# Minibinder design against a benzoxazinoid glucosidase

The target was 4-hydroxy-7-methoxy-3-oxo-3,4-dihydro-2H-1,4-benzoxazin-2-yl glucoside beta-D-glucosidase.

Target sequence: MAAATGMIMLAALAILTPSARGLDRADFPPGFLFGVATSAYQIEGAYLEDGKGLSNWDVFTHTQPRRIKDGRNGDIADDHYHRYMEDVEIIHSLGVNSYRFSISWARILPRGQLGGVNSAGIAFYDRLITALLQKGIEPFVTLHHFDMPQELETRYGSWLGAGIREEFGYYADVCFKAFGDRVRFWTTFNEPNMFAKFAYMLGNYPPARCSPPFGTCNSGNSRREPYVAAHNMLLSHAAAVENYKKNYQATQGGSIGIVIAMKWYELLTNCTEDILAVRRALSFEVNWFLDPIFFGDYPREMCEMLSSNLPKFTSEEKRLLRKNNADFIGLNHYTSIYAKDCISSPCDLETYEGNALVQAVGERDGVTIGKPVRTASTY

Starting binder and first template: MKILELKWKDPDGEDKKILVILFFNKEGNKKYSADEIIDKIAEFFKDYLSRKYGNPILEIKRLS

In silico complex, binder last:
């Protein structure tokens, strides 16, 4: 069996017994030890089959292959669309009792709301979810894992246009209605913080936007557009949570949350400036999404440093966020890295941490701390 | 998968609760185990909520 490159072996050790149950035990399978995770684009293939529309990743990999390592695309991938029963058997053989995967938005809604629901796409995920449950594997289902119908990227500018919020809301509702009787764990967005930076600051993910000095894209504003995109994703998250809790949660009995990328930052040197740089890096990566979800507004530090580049929530939007935060926050942890201050020191600021005035450093005293973070070329 | 339960009282006295779920990739982290990272995350959230609410009534419970 060929190894599935999209399959991430995430280990979880369940240390609670059934007699020590709290709220978290009621929400998760008993004896849960391991889970695996994939994304639709990385594994499904069949990119034009059975009514699927082109996704932004389909178009990106075909028109800009030089941005991708080895020029690869997801046309076939692991062929999960046809081989899902084999893949379910592999997952089962690992001894896990949960499987985290994403739905392809373009497979469900090829043209977004305008063109109606693709029944063949619904049927695929119905078969996948049924097969998982028959093996005792709990589905953790992600609505957005970087991909969307290309038509929506073209029409709205991807996450830059406020109209995308209604399109995501409709898509989420279709999925809650179609699968919510069997799906007990929903994730609205996977790593929206990282996606916003790669897509709109560095230009490594579609729509591949950036500005000098961050890159040489045809268009974009690396100092503003990541924050516009995140603004729309946060409001879309809150609206989907509101809809789920109001119209589905009581009868379906599930939970809904969001998953944030989180590098662990450590100080490069033991000085005040680097201590503050660590806090700033976490603020611009993690609190960026946590503050709106918990408190209905961005971190004060981001408001001050980004100024007019950071969109403002209206009073109503702040209420929406606070009332509809989440049942859970997931944190994807891949690496640790040192942080160096760039307020009082000169730095290379055309990087992932650059708008926070932080430079990431991979080693201290000749010793590396973690692996480099992934890019579009490794996705 | 490591899980924290966070409970606190906001300034209006309203009880708040959320679960934090860590998805740890062993291959990427050369220095820290999942147990070490979740402990650092617990301290992150303790500091985070304290700065936002001053001295909130806060419980952090490690559920796995």
């Amino acid at each position: 069996m060929a190894a599935a490159t999209g399959m991430i072996m995430l280990a979880a050790l369940a240390i609670l017994t059934p007699s020590a149950r709290g709220l978290d035990r009621a929400d998760f399978p008993p004896g849960f030890l391991f889970g695996v995770a994939t994304s639709a684009y990385q594994i499904e293939g069949a990119y034009l089959e059975d009514g699927k529309g082109l996704s932004n990743w389909d178009v990106f990999t075909h028109t800009q292959p030089r941005r991708i390592k080895d020029g690869r695309n997801g046309d076939i991938a692991d062929d999960h669309y046809h081989r899902y029963m084999e893949d379910v058997e592999i997952i089962h053989s690992l001894g896990v009792n949960s499987y985290r995967f994403s739905i392809s938005w373009a497979r469900i809604l090829p043209r977004g709301q305008l063109g109606g629901v693709n029944s063949a796409g619904i049927a695929f995920y119905d078969r996948l979810i049924t097969a998982l449950l028959q093996k005792g594997i709990e589905p953790f289902v992600t609505l957005h894992h970087f991909d969307m119908p290309q038509e929506l990227e073209t029409r709205y500018g991807s996450w830059l246009g406020a109209g995308i919020r209604e399109e995501f809301g409709y898509y989420a509702d279709v999925c809650f209605k179609a699968f919510g009787d069997r799906v007990r764990f929903w994730t609205t967005f996977n790593e929206p913080n990282m996606f916003a930076k790669f897509a709109y600051m560095l230009g490594n993910y579609p729509p591949a936007r950036c500005s000098p000095p961050f890159g040489t894209c045809n268009s974009g504003n690396s100092r503003r557009e990541p924050y516009v995109a995140a603004h729309n994703m946060l409001l879309s998250h809150a609206a989907a949570v509101e809809n789920y809790k109001k119209n589905y949660q009581a009868t379906q009995g599930g939970s809904i949350g969001i998953v944030i990328a989180m590098k662990w930052y450590e100080l490069l040197t033991n000085c005040t400036e680097d201590i503050l740089a660590v806090r700033r890096a976490l603020s611009f990566e993690v609190n960026w999404f946590l503050d709106p979800i918990f408190f209905g507004d961005y971190p004060r530090e981001m408001c001050e440093m980004l100024s007019s580049n950071l969109p403002k929530f209206t009073s109503e939007e702040k209420r929406l966020l606070r009332k509809n935060n989440a049942d859970f926050i997931g944190l994807n942890h891949y690496t640790s890295i040192y942080a160096k201050d760039c307020i009082s020191s000169p730095c290379d600021l055309e990087t992932y941490e650059g708008n926070a005035l932080v430079q990431a450093v991979g080693e201290r005293d000749g010793v590396t701390i973690g692996k480099p973070v992934r890019t579009a070329s490794t996705y | 998968m490591k899980i924290l339960e966070l409970k606190w009282k906001d300034p209006d006295g309203e009880d708040k609760k959320i679960l934090v779920i860590l998805f740890f990739n062993k291959e990427g982290n050369k220095k820290y185990s999942a147990d070490e990272i979740i402990d650092k995350i617990a301290e992150f959230f303790k500091d985070y909520l304290s700065r936002k609410y001053g001295n909130p009534i806060l419980e952090i419970k490690r559920l796995s």

All structures and outcomes here came from prediction, not measurement, and real binding may differ.

## S64G

S64G was predicted to be neutral, and the template was retained. Neither serine nor glycine at the binder's C-terminus made a lasting contact with the target, so removing the side chain probably cost little.

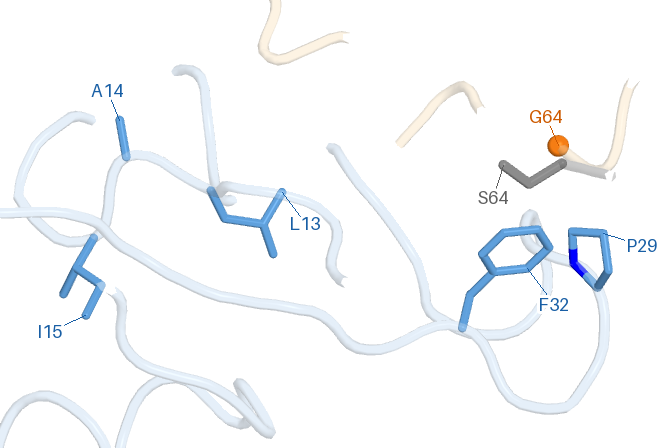
S64G is shown with target Leu13, Ala14, Ile15, Pro29 and Phe32, with the old side chain gray, the new one orange and target residues blue. Here and below, any dashes link polar atoms that lie close in one sampled model; the discussion ignores those that don't recur across predictions.

## E5N+K52R+L63M

With E5N+K52R+L63M the modelled interface deteriorated sharply, and the mutant was dropped. Position 5, in the binder's first strand, stayed clear of the target. In the binder's helix, Arg52 kept the lysine's salt bridge to target Asp291 and its contact with Phe295.

Near the binder's C-terminus, Leu63 had only grazed target Asp24, whereas Met63 lay against target Phe28. Binder Ile3 and Ile21 both lost that ring. Disturbed packing around it may have contributed, but no single change could be blamed.

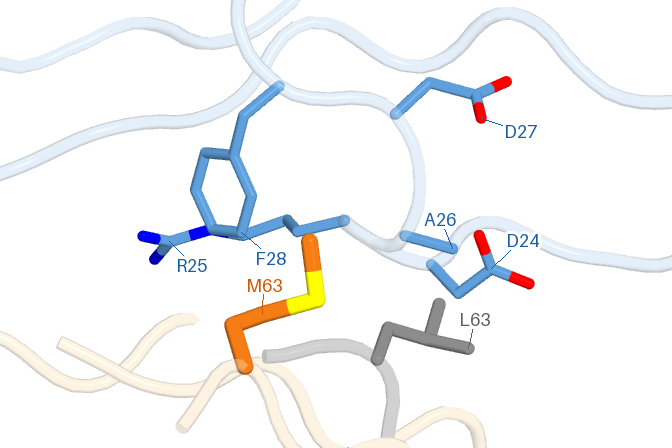
L63M is shown beside target Asp24 to Phe28, with the old binder laid onto the new pose.

## L19F

L19F was predicted to be beneficial, and this mutant became the template. Position 19 lies in the binder's second strand, which paired with a target strand. Leucine had touched target Phe328 and formed a backbone hydrogen bond with Ile329. Phenylalanine kept both, reached target Phe28 and added a backbone bond to Asp327. The larger ring probably suited these aromatic neighbours and helped extend the strand pairing.

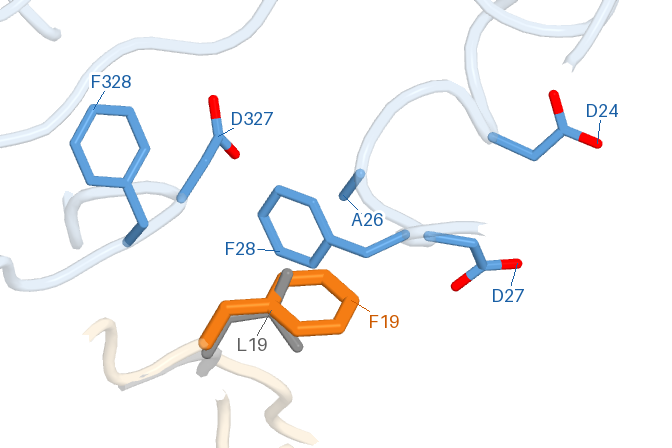
L19F is shown with target Asp24, Phe28, Asp327 and Phe328.

## N29S+I37T+K52A

N29S+I37T+K52A left the modelled interface about as good as before and was not adopted. In the loop after the binder's second strand, Asn29 had hydrogen-bonded to target His333 and Ser336. Ser29 instead bonded to the backbone of target Tyr334, Ser336 and Ile369.

In the binder's helix, Thr37 kept the isoleucine's contact with target His333 but lost Trp264. Ala52 still touched target Phe295 but could not form the salt bridge to Asp291. The new loop contacts may have offset these losses, or the lost contacts may have mattered little.

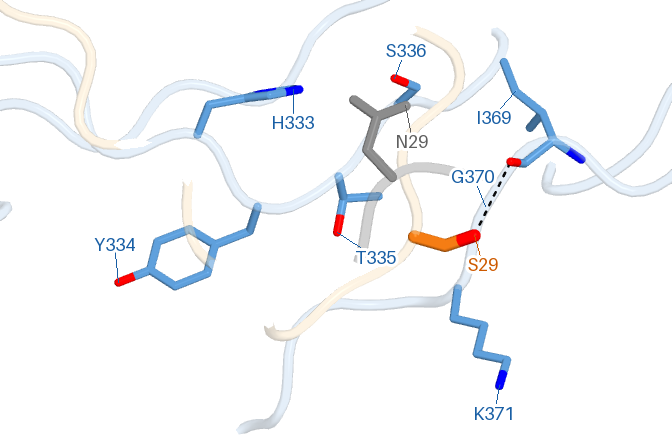
N29S is shown with target His333 to Ser336 and Ile369 to Lys371.

## I3M+G28P+L63N

I3M+G28P+L63N was predicted to be strongly deleterious and was discarded. In the binder's first strand, Ile3 had rested on target Phe28, while Met3 met Pro30 instead. Asn63 lost the leucine's faint contact with the same phenylalanine. In the binder's loop, Pro28 touched target His333 and Tyr334 but lost the glycine's backbone hydrogen bond to Thr335.

Hydrophobic packing also suffered elsewhere: binder Phe19, Ile41 and Phe44 lost target Phe328, Leu331 and Leu290, respectively. Proline's restricted backbone could have contributed, though its effect was not separated from the others.

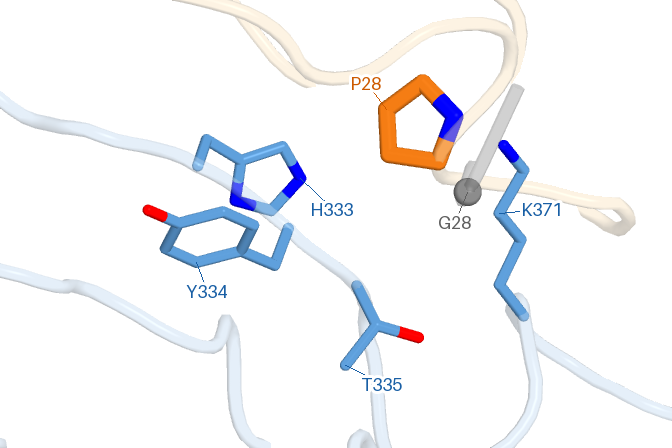
G28P is shown with target His333, Tyr334, Thr335 and Lys371.

## M1L+L22T+Y53Q

The modelled interface deteriorated with M1L+L22T+Y53Q, so the template stayed. The binder's N-terminal methionine had contacted target Phe32 and Phe34, whereas leucine only brushed Leu23. In the second strand, Thr22 was as marginal a contact as Leu22 had been. In the helix, Gln53 still touched target Phe295, but without the tyrosine's ring.

The binder also shifted, and its Ile18 left target Phe294 and Ala326. Poorer hydrophobic anchoring was a plausible cause, although the responsible change remained unclear.

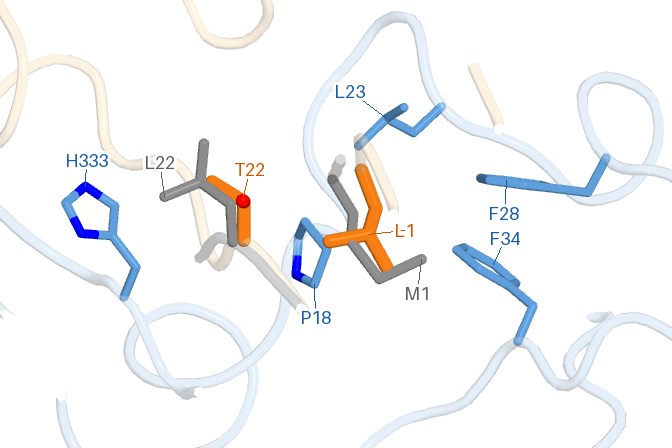
L22T and M1L are shown with target Leu23, Phe28, Phe34 and His333, with the old binder laid onto the new pose.

## R51E

R51E was neutral in the prediction and was not carried forward. Arg51, in the binder's helix, had sat near the like charge of target Arg279. Glutamate removed that pairing but formed no lasting salt bridge, and binder Phe45 lost target Phe294. Any repulsion between the arginines was probably mild.

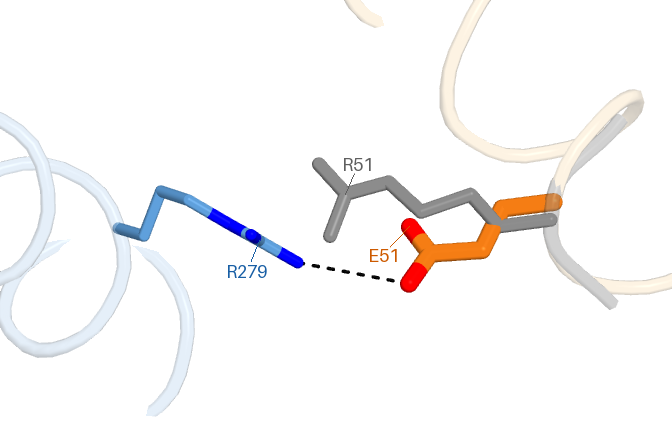
R51E is shown with target Arg279.

## M1V+I21L+L22E

M1V+I21L+L22E was predicted to be deleterious and was set aside. Val1 touched target Leu16 in place of the methionine's Phe32 and Phe34. In the binder's second strand, Ile21 had contacted target Phe28 and Phe328, whereas Leu21 met Arg100, Val259 and Gly330. Glu22, replacing a leucine that had hardly engaged, formed a salt bridge with target Arg100 but also approached the like charge of Glu191.

The binder had moved. Its residues 21 and 22 took over contacts formerly made by Phe23, suggesting that the strand had slipped out of register. The new salt bridge evidently did not make up for the rearrangement.

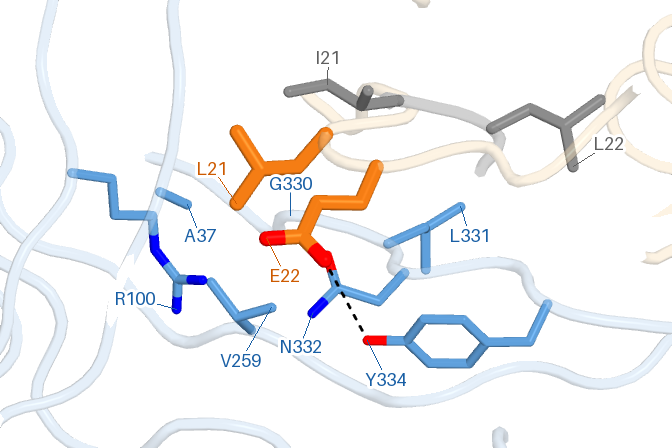
I21L and L22E are shown with target Arg100, Val259, Gly330, Leu331, Asn332 and Tyr334, with the old binder laid onto the new pose.

## I21V+N29S+K40L

With I21V+N29S+K40L the modelled interface deteriorated, and the template was kept. Binder Val21 preserved the backbone bonds to target Ile329 and Leu331 but no longer reached Phe28 or Phe328. Ser29 lost the asparagine's hydrogen bonds without gaining the backbone bonds seen in the earlier serine mutant. In the helix, Leu40 still touched target Trp264 but lacked the lysine's salt bridge to Glu266.

That salt bridge had also vanished in the neutral N29S+I37T+K52A mutant. The shorter side chain at 21 was therefore a reasonable suspect, though it was not tested alone.

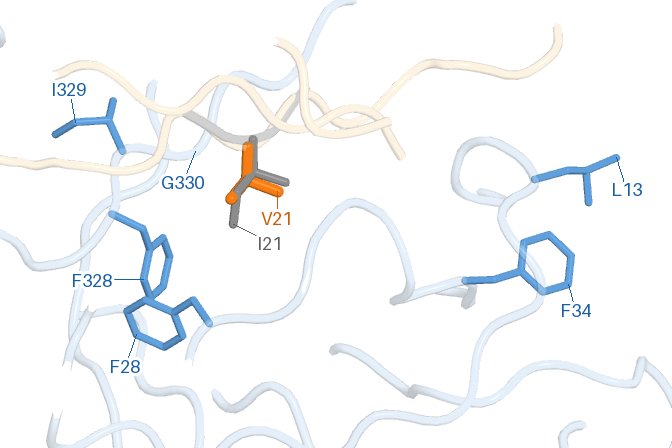
I21V is shown with target Phe28, Phe34, Phe328, Ile329 and Gly330.

## K26P+N29E+Y48L

K26P+N29E+Y48L improved the modelled interface and became the template, with L19F retained. Binder loop position 26 made no lasting contact as lysine or proline. Glu29 kept the asparagine's hydrogen bonds to target His333 and Ser336, added bonds to the backbone of Tyr334 and Ser336, and lay against His333 and Thr335.

In the binder's helix, Tyr48 had hydrogen-bonded to target Asp291 while touching Asn287, Phe294 and Phe295. Leu48 gave up the polar contacts and settled against Leu290, Phe294 and Phe295. Binder Lys52 also lost its salt bridge to Asp291, which thus appeared dispensable. A better-anchored loop and a closer hydrophobic fit could each have helped, but the credit could not be divided.

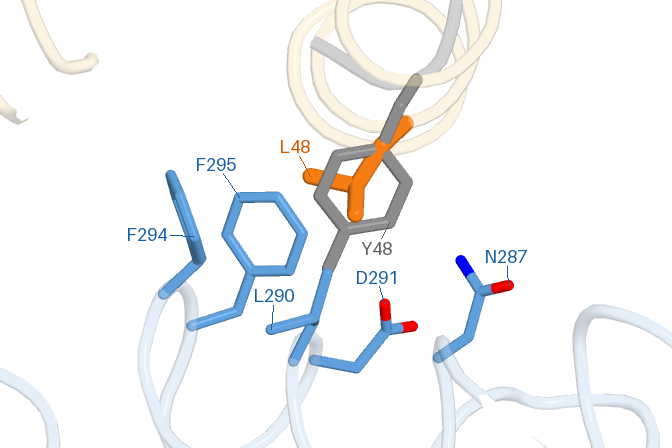
Y48L is shown with target Asn287, Leu290, Asp291, Phe294 and Phe295.

## K16R+I21L+G28A

The prediction for K16R+I21L+G28A was neutral, leaving the template in place. In the binder's second strand, Arg16 hydrogen-bonded to the backbone of target Arg322, a residue the lysine had only skimmed. In the loop, Ala28 firmed up the glycine's faint contact with target Tyr334.

Binder Leu21 kept the isoleucine's backbone bonds and its contacts with target Phe28 and Phe328, and also reached Phe140. Leucine could apparently fit here, so it was unlikely to have been the sole cause of the shift in M1V+I21L+L22E.

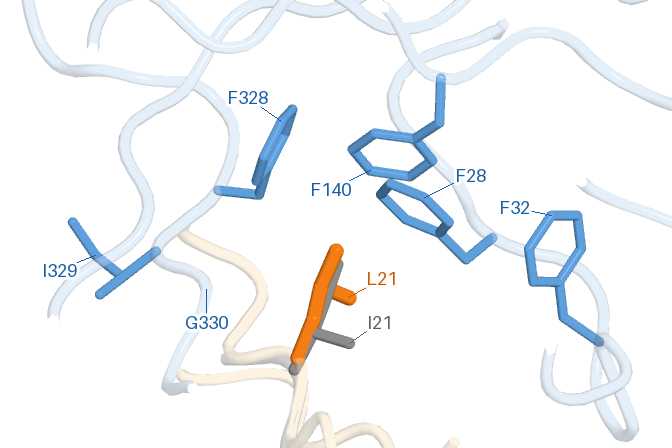
I21L is shown with target Phe28, Phe32, Phe140 and Phe328.

## I21P+E27T+I41G

A large deterioration of the modelled interface followed I21P+E27T+I41G, and the mutant was rejected. Binder Pro21 lost the isoleucine's contact with target Phe28 and its backbone bond to Ile329, consistent with proline having no amide hydrogen to donate. In the helix, Gly41 lost the isoleucine's packing against target Met262 and Leu331. Loop position 27 was peripheral as either glutamate or threonine.

The binder shifted, and its Phe24 and Glu29 lost interactions with target His333. Broken strand pairing and the missing helix side chain were both likely contributors.

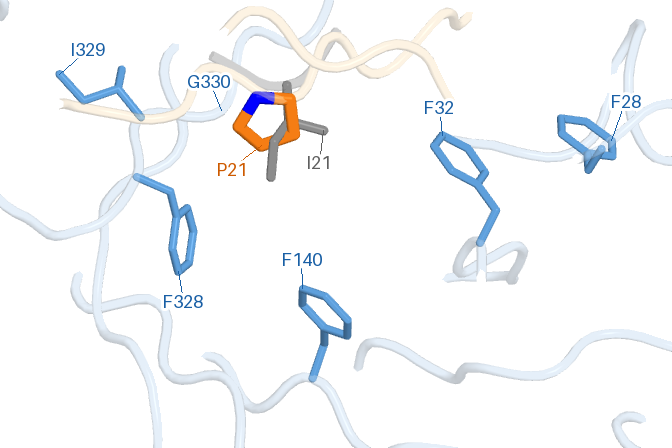
I21P is shown with target Phe28, Phe140, Phe328, Ile329 and Gly330.

## K16R

K16R alone was predicted to be neutral and was not kept. Where binder Lys16 had grazed target Arg322, the arginine hydrogen-bonded to Asn325. Its partner differed from that in the earlier mutant, suggesting a mobile side chain whose bond added little.

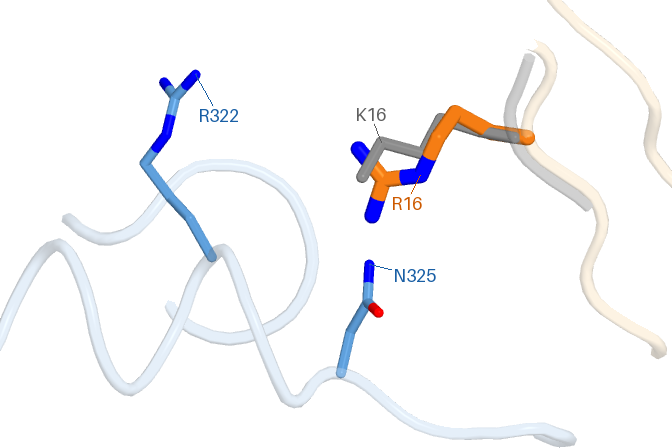
K16R is shown with target Arg322 and Asn325.

## L48R

L48R was predicted to be deleterious, so leucine stayed. In the binder's helix, Arg48 formed salt bridges with target Asp291 and Glu301 and a hydrogen bond to Ser283. It abandoned the leucine's contacts with Leu290, Phe294 and Phe295, and binder Phe44 lost Leu290 too. This single change suggested that covering the hydrophobic patch was worth more than pairing with nearby charges.

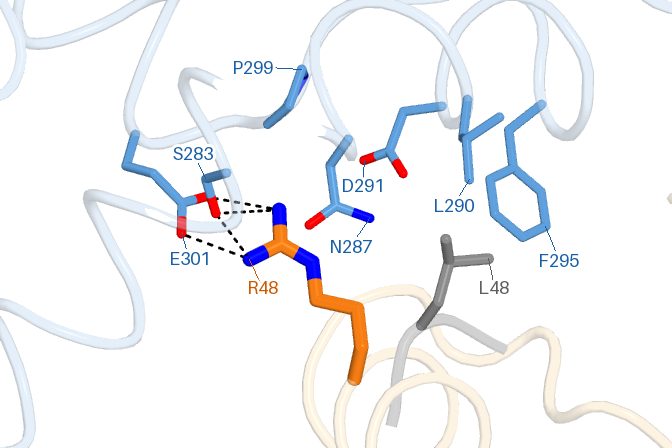
L48R is shown with target Ser283, Asn287, Leu290, Asp291, Phe295 and Glu301.

## S64N

S64N had no appreciable effect on the modelled interface, and serine was retained. Like serine and glycine, asparagine at the binder's C-terminus found no stable partner on the target.

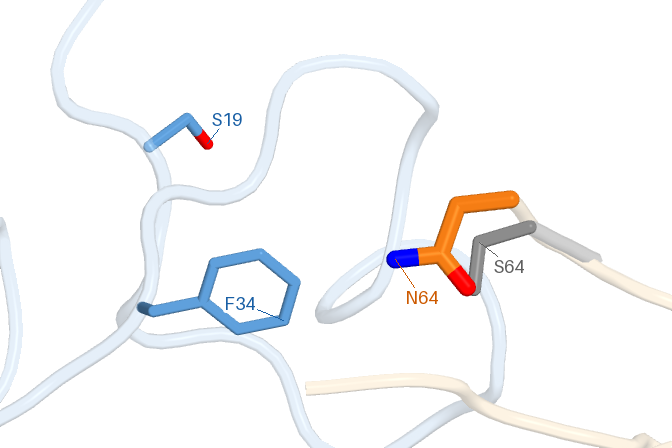
S64N is shown with target Ser19 and Phe34.

## Final design

The best design carried L19F+K26P+N29E+Y48L. Its interface was confidently predicted and, in the model, far better than the starting one.

Final sequence: MKILELKWKDPDGEDKKIFVILFFNPEGEKKYSADEIIDKIAEFFKDLLSRKYGNPILEIKRLS

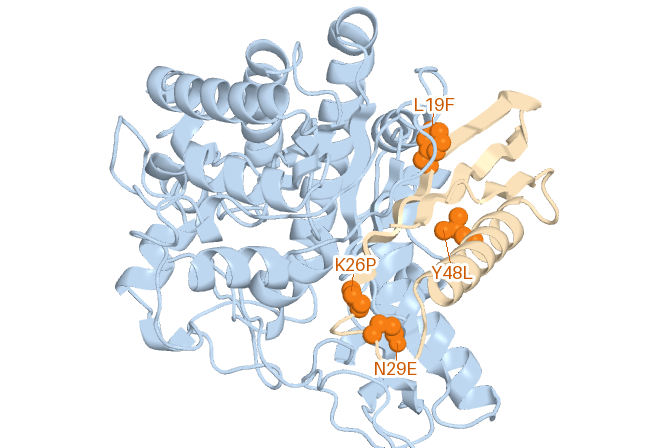
The final complex is shown with the target pale blue, the binder pale orange and the side chains that differ from the start as orange spheres.

## What the predictions favored

The predictions favored a binder strand paired with target Asp327 to His333 and lined with hydrophobic side chains at binder positions 18 to 21 and 23. Phenylalanine at 19 and isoleucine or leucine at 21 suited target Phe28 and Phe328. Binder Phe23, never varied, lay against target Phe34, Arg100 and Val259. In the following loop, the best design used Glu29 to hydrogen-bond with target His333 to Ser336.

On the binder's helix, the favored face was nonpolar: Ile41 against target Met262 and Leu331, and Phe44, Phe45 and Leu48 over Leu290, Phe294 and Phe295. Changes at binder positions 16, 51 and 64 made little predicted difference.

The predictions argued most directly against arginine at binder position 48, despite its salt bridges. Evidence from combined changes also counted against valine or proline at 21, glutamate at 22, proline at 28, glycine at 41, and loosening the binder's N-terminal contacts with target Phe28 and Phe32.